A tryptophan flanked by two aspartates marks one side of the site studied here, on a phage tail protein from Enterobacterales. The site is formed mostly by strands, and the starting design is a helical minibinder of 79 residues. All structures and binding outcomes are computational estimates, and none has been measured.

Target sequence: MKNTQLESLTAFFRENVPARAMGAFTSVMDEMQFIPAAKDLGLEQYRQAVIRYSAVLSWERFPYRICDPRLLFSLMAAWLDDTDRELFDELGINEADPDWDVSVDSEETATVLVSVPMVEELVLVPDENGPIPWQGQRWRLADPEIWTAFSAQIFGADSTGAPVGDG

Starting binder sequence: SELPSPEYILNFMKLRRMLKRAAKESGGKETAEEVFERVFAEFLRKYGQYISEEDKERLAAIGRERAVELVAEDARRRQ

The starting binder lays its first helix across the strands. Its nonpolar side chains meet target V28, V56 and L113, while its basic ones pair with target D30 and E31 and with D99 and D101, the aspartates beside W100. Each candidate is built on and compared with the template, the best design so far. Swaps always name binder residues, and their contact partners belong to the target.

The first candidate, R16I, replaces a helix 1 arginine that forms salt bridges with D99 and D101 and a hydrogen bond to the W100 backbone. Relative to the template, the swap makes the predicted interaction weaker. No reliable bound structure emerges, probably because isoleucine offers these groups neither charge nor a hydrogen bond donor.

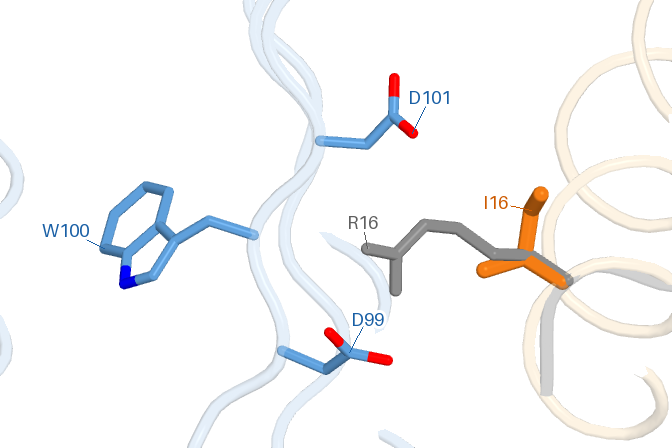
R16I overlaid on the template's pose by target D99, W100 and D101, with the old side chain gray, the new one orange and target residues blue. Each close-up shows one of several predicted models, with close polar atoms joined by dashes; the description keeps to bonds found in a majority of the models.

M13Q alters the methionine that rests against L113 and S115 one turn away. Swapping in glutamine is expected to leave a weaker binder. The complex cannot be modelled with confidence; a polar amide may be a poor substitute for a nonpolar chain against L113.

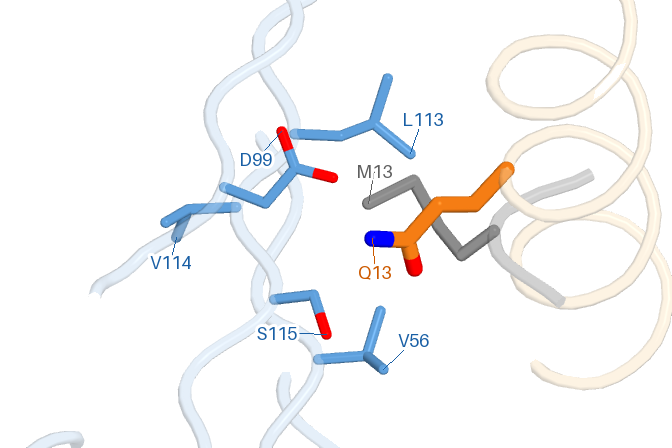
M13Q near target V56, D99, L113, V114 and S115.

R16Y puts tyrosine in place of the arginine spanning D99, W100 and D101. The prediction is impaired binding, with no dependable placement on the target. Tyrosine can donate a hydrogen bond but, like isoleucine, is uncharged, which suggests that the aspartates call for a cation.

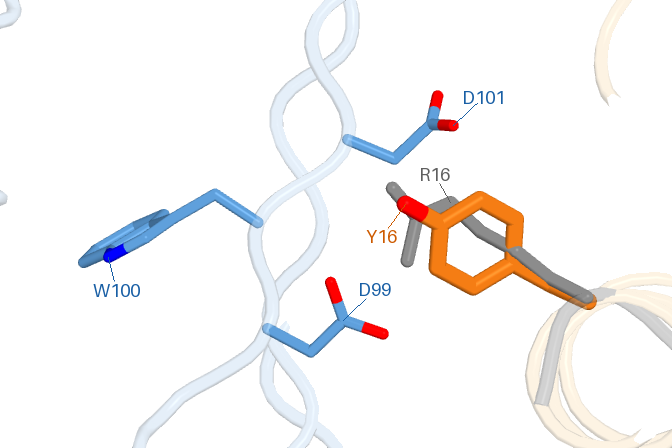
R16Y overlaid on the template's pose by target D99, W100 and D101.

R17G removes the side chain that forms a salt bridge with E31. This mutant is predicted to bind less avidly than the template, and its position on the target is uncertain. Glycine gives up the ion pair and tends to destabilize helices, and either effect could be responsible.

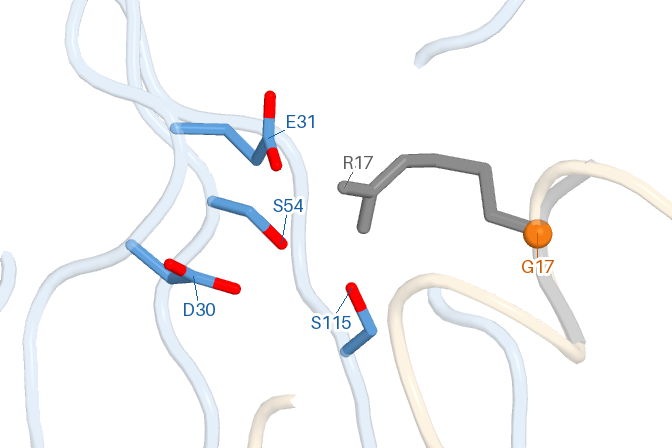
R17G overlaid on the template's pose near target D30, E31, S54 and S115.

L3F/L10F/F12L/R66Y changes four contacts. Binder L3, in a loop, touches E60 and R61; L10 lies against V28, D30 and V56; F12 covers D101 and L113; and R66, from helix 3, bonds with D101 and S103. Together the swaps weaken the computed interaction and yield no trustworthy complex. Altered packing and the lost charge are both plausible causes, but cannot be separated.

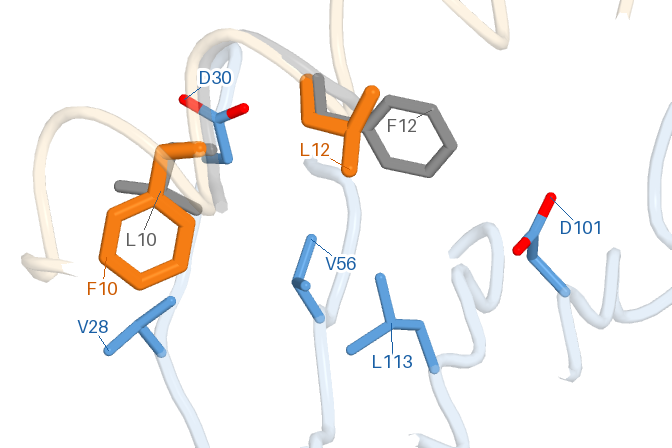
L10F and F12L overlaid on the template's pose by target V28, D30, V56, D101 and L113.

P6M/I9N changes the start of helix 1, where the proline has no persistent target contact and the isoleucine leans on L113. The pair is predicted to give a much stronger binder and becomes the template. Binder M6 now reaches T26 and V28, while N9 keeps the L113 contact and adds hydrogen bonds to S58 and E60. Both the added packing and the new polar bonds may contribute.

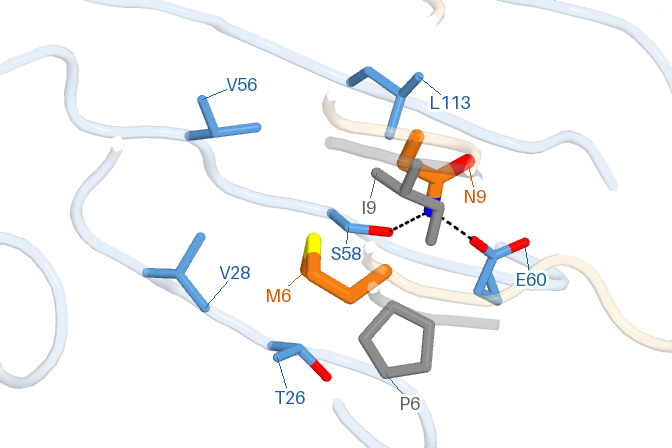
I9N and P6M with target T26, V28, V56, S58, E60 and L113.

N9V exchanges the asparagine bonded to S58 and E60 for a small branched hydrocarbon. Modelled binding is severely impaired. Valine still touches L113 but makes neither hydrogen bond, so the value of asparagine appears to lie in its amide.

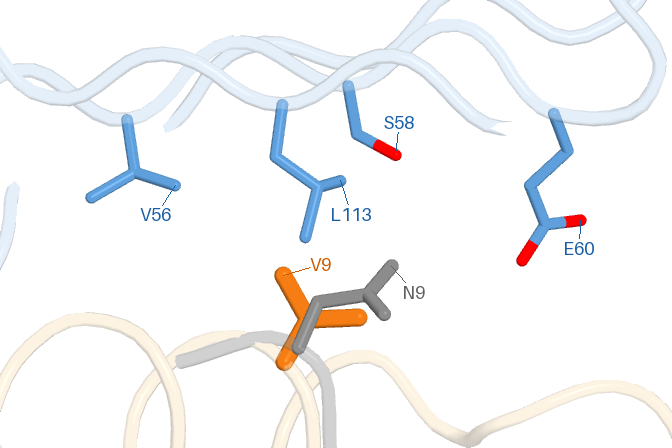
N9V with target V56, S58, E60 and L113.

F12H substitutes a smaller, more polar ring for the phenylalanine over D101 and L113. The mutant is expected to bind far less avidly than the template. No convincing bound arrangement is found, perhaps because histidine covers the leucine less well.

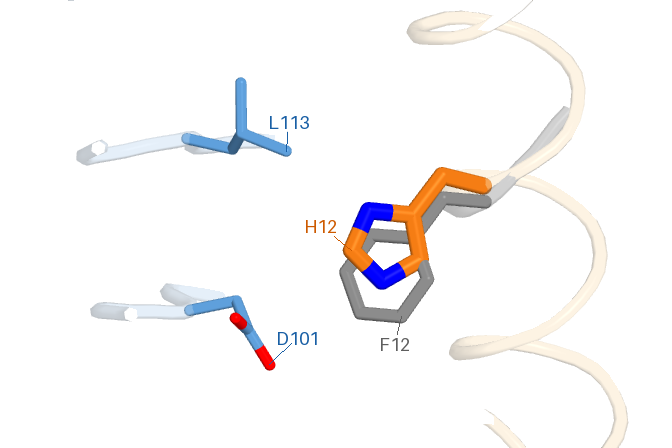
F12H overlaid on the template's pose by target D101 and L113.

L3N/K14R/R16E/R17N alters a leucine that now only grazes R61, along with three basic residues: K14 pairs with D30, R16 with D99 and D101, and R17 with E31. The set makes the predicted interaction much weaker and leaves the binding mode unresolved. A glutamate facing two aspartates is a likely source of repulsion, although this candidate does not isolate it.

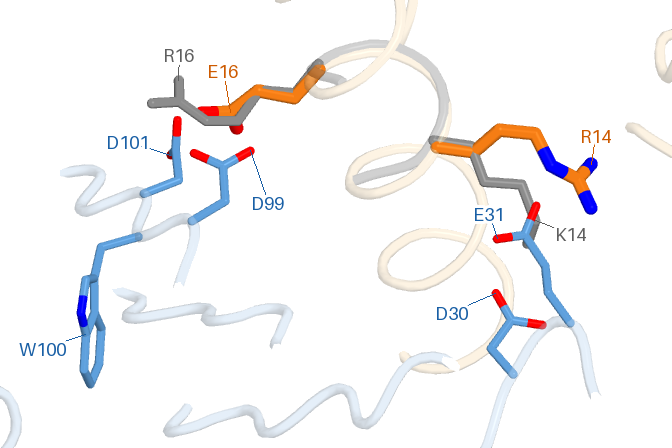
K14R and R16E overlaid on the template's pose by target D30, E31, D99, W100 and D101.

M13F places an aromatic ring where methionine contacts L113, V114 and S115. Swapping it in leaves a far weaker binder in the prediction. Phenylalanine keeps all three partners and adds V56, while binder R17 gains a hydrogen bond to S115 and binder Y47 loses one to E31. These contacts do not readily explain so large a drop, though the rigid ring may fit less comfortably than a flexible chain.

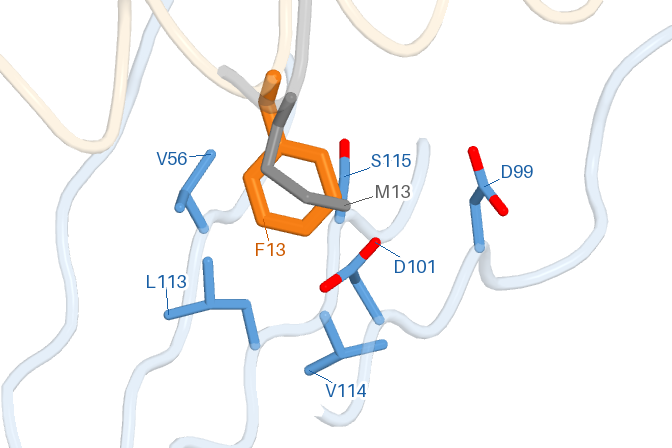
M13F with target V56, D99, D101, L113, V114 and S115.

P4T changes a loop proline that only brushes E60. Computed binding is essentially unaltered, and the template stays as it is. Threonine makes no lasting contact, and a new hydrogen bond from binder S5 to E60 brings no evident benefit.

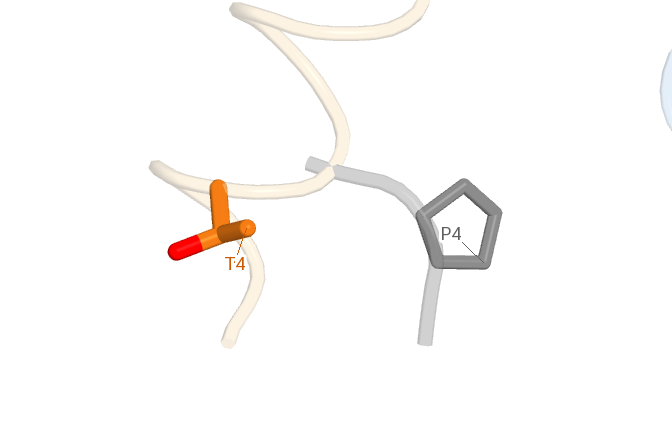
P4T, with the earlier binder overlaid on the new pose.

P4T/L10V/R17K/E54S combines that loop swap with changes to the leucine on V28, D30 and V56, the arginine paired with E31, and a helix 3 glutamate without a regular target partner. The mutant is predicted to bind more avidly and becomes the template. Binder V10 retains D30 and V56, K17 lightly touches D99, and T4 and S54 make no stable contact. Binder S5 again bonds to E60, and M6 extends to S27 and V56. The smaller valine may let the helix settle differently, but no single swap can be credited.

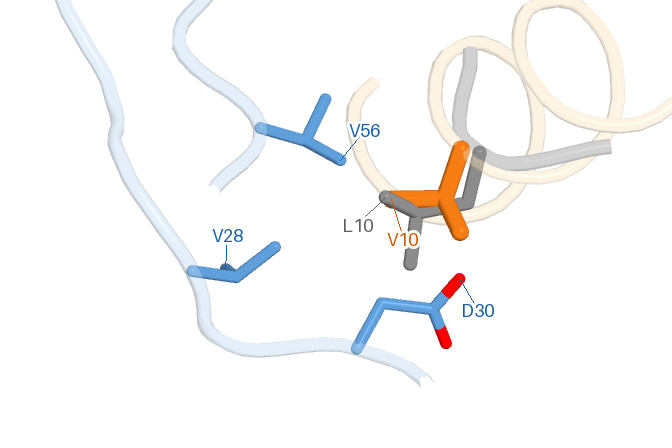
L10V with target V28, D30 and V56.

S5K/N9V/M13N/R16I replaces the serine bonded to E60, the asparagine bonded to S58 and E60, the methionine on L113 to S115, and the arginine between D99 and D101. Relative to the template, the modelled interaction is much weaker, with no credible docked structure. The result agrees with the predicted losses for N9V and R16I alone and says little about the other two swaps.

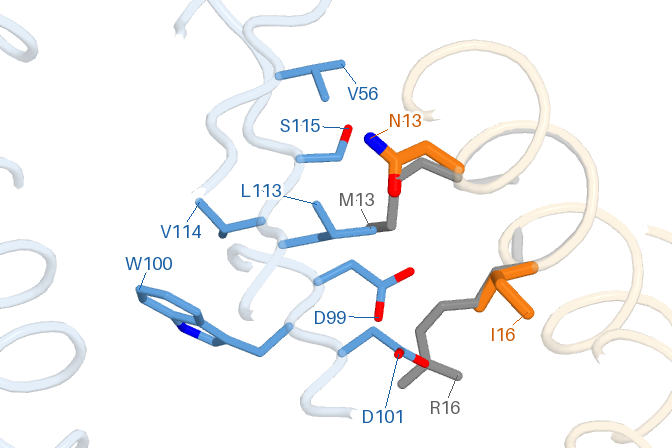
M13N and R16I overlaid on the template's pose by target V56, D99 to D101 and L113 to S115.

K14Q/K17Y replaces two lysines, the first paired with D30 and touching E31, the second just reaching D99. The swaps are expected to leave a much weaker binder, and no well-defined complex results. Removing two positive charges from an acidic surface is a reasonable explanation, though the bulk of tyrosine could also matter.

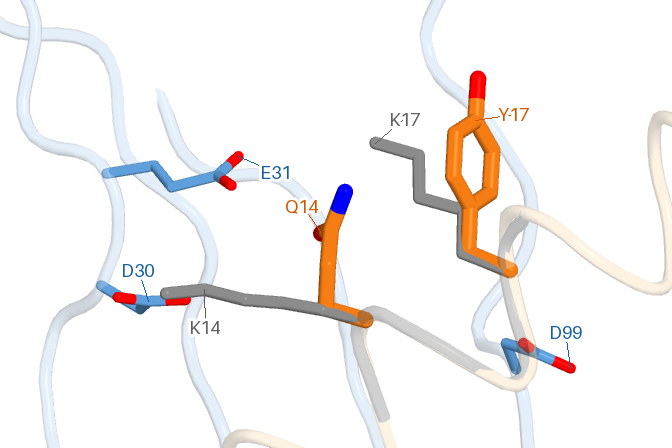
K14Q and K17Y overlaid on the template's pose by target D30, E31 and D99.

V35I adds one carbon to a helix 2 valine that has no consistent contact with the target. The prediction is greatly impaired binding, and the binder cannot be placed reliably. Interface contacts offer no explanation; disturbed packing within the binder is one possibility.

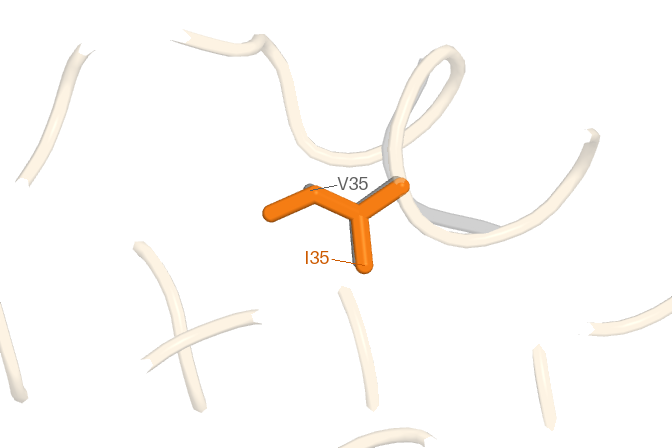
V35I overlaid on the template's pose.

N9I restores the starting residue in place of the asparagine that bonds to S58 and E60 and touches L113. This mutant is predicted to bind less avidly than the template. Isoleucine keeps only the L113 contact, and binder S5 also loses its bond to E60. As with valine, a hydrocarbon seems unable to replace the amide, which supports a share for I9N in the earlier gain.

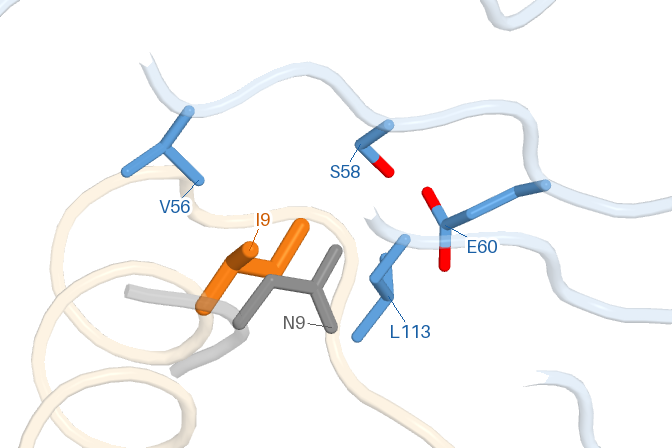
N9I with target V56, S58, E60 and L113.

N11F changes a helix 1 asparagine that makes no sustained contact with the target. The swap makes the predicted interaction stronger and is carried into the template. Phenylalanine does not engage the target either, but binder K14 goes from merely touching E31 to forming a salt bridge with it. The effect is presumably indirect, perhaps through a steadier helix.

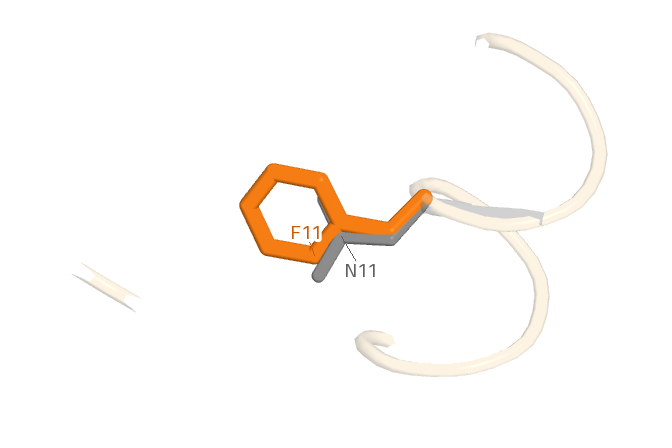
N11F, with the earlier binder overlaid on the new pose.

M6S/M13E replaces two methionines, one spread over T26, S27, V28, V56 and S58, the other over L113, V114 and S115. Swapping in the pair leaves a far weaker binder by computation. Binder S6 only skims T26 and V28, while E13 hydrogen bonds to S115 but brings its negative charge close to D99. Binder K17 gains a bond to target S54 and N9 lies against S58, whereas R66 loses its packing against D101. Lost nonpolar contact and charge repulsion probably outweigh the additions, in unknown proportion.

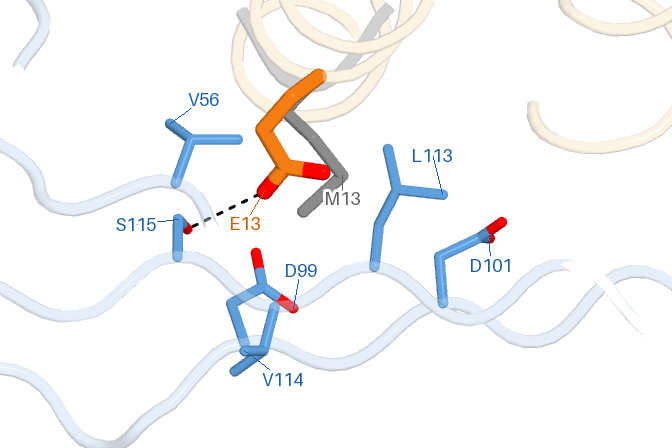
M13E with target V56, D99, D101, L113, V114 and S115.

The best design overall carries P4T/P6M/I9N/L10V/N11F/R17K/E54S. It is predicted to bind much more strongly than the starting design, and its interface is modelled with confidence.

Final binder sequence: SELTSMEYNVFFMKLRKMLKRAAKESGGKETAEEVFERVFAEFLRKYGQYISESDKERLAAIGRERAVELVAEDARRRQ

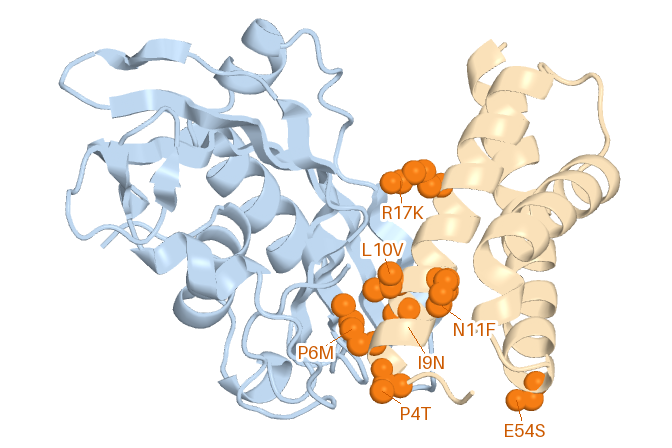
The final complex, with the target pale blue, the binder pale orange and side chains that differ from the start as orange spheres.

For this target, the predictions favor a helix with a nonpolar strip bordered by positive charge. The strip consists of binder M6 over target T26 to V28 and V56, V10 on V56, F12 on L113, and M13 along L113 to S115. Position 13 fares better with methionine than with either glutamine or phenylalanine, and position 12 better with phenylalanine than histidine. The support for M6 and V10 comes only from combined swaps. Position 9 favors asparagine, whose amide bonds to target S58 and E60.

The acidic borders favor arginine at binder position 16, facing target D99, W100 and D101, with K20 on D99 and R66 on D101. Binder K14 and K17 complete the arrangement, the first pairing with D30 and both with E31 in the final model. The predictions argue against neutralizing these charges, placing acids near D99 and D101, using glycine at position 17, or putting valine or isoleucine at position 9. Positions outside the interface also need care, since phenylalanine at 11 improves predicted binding while isoleucine at 35 sharply reduces it.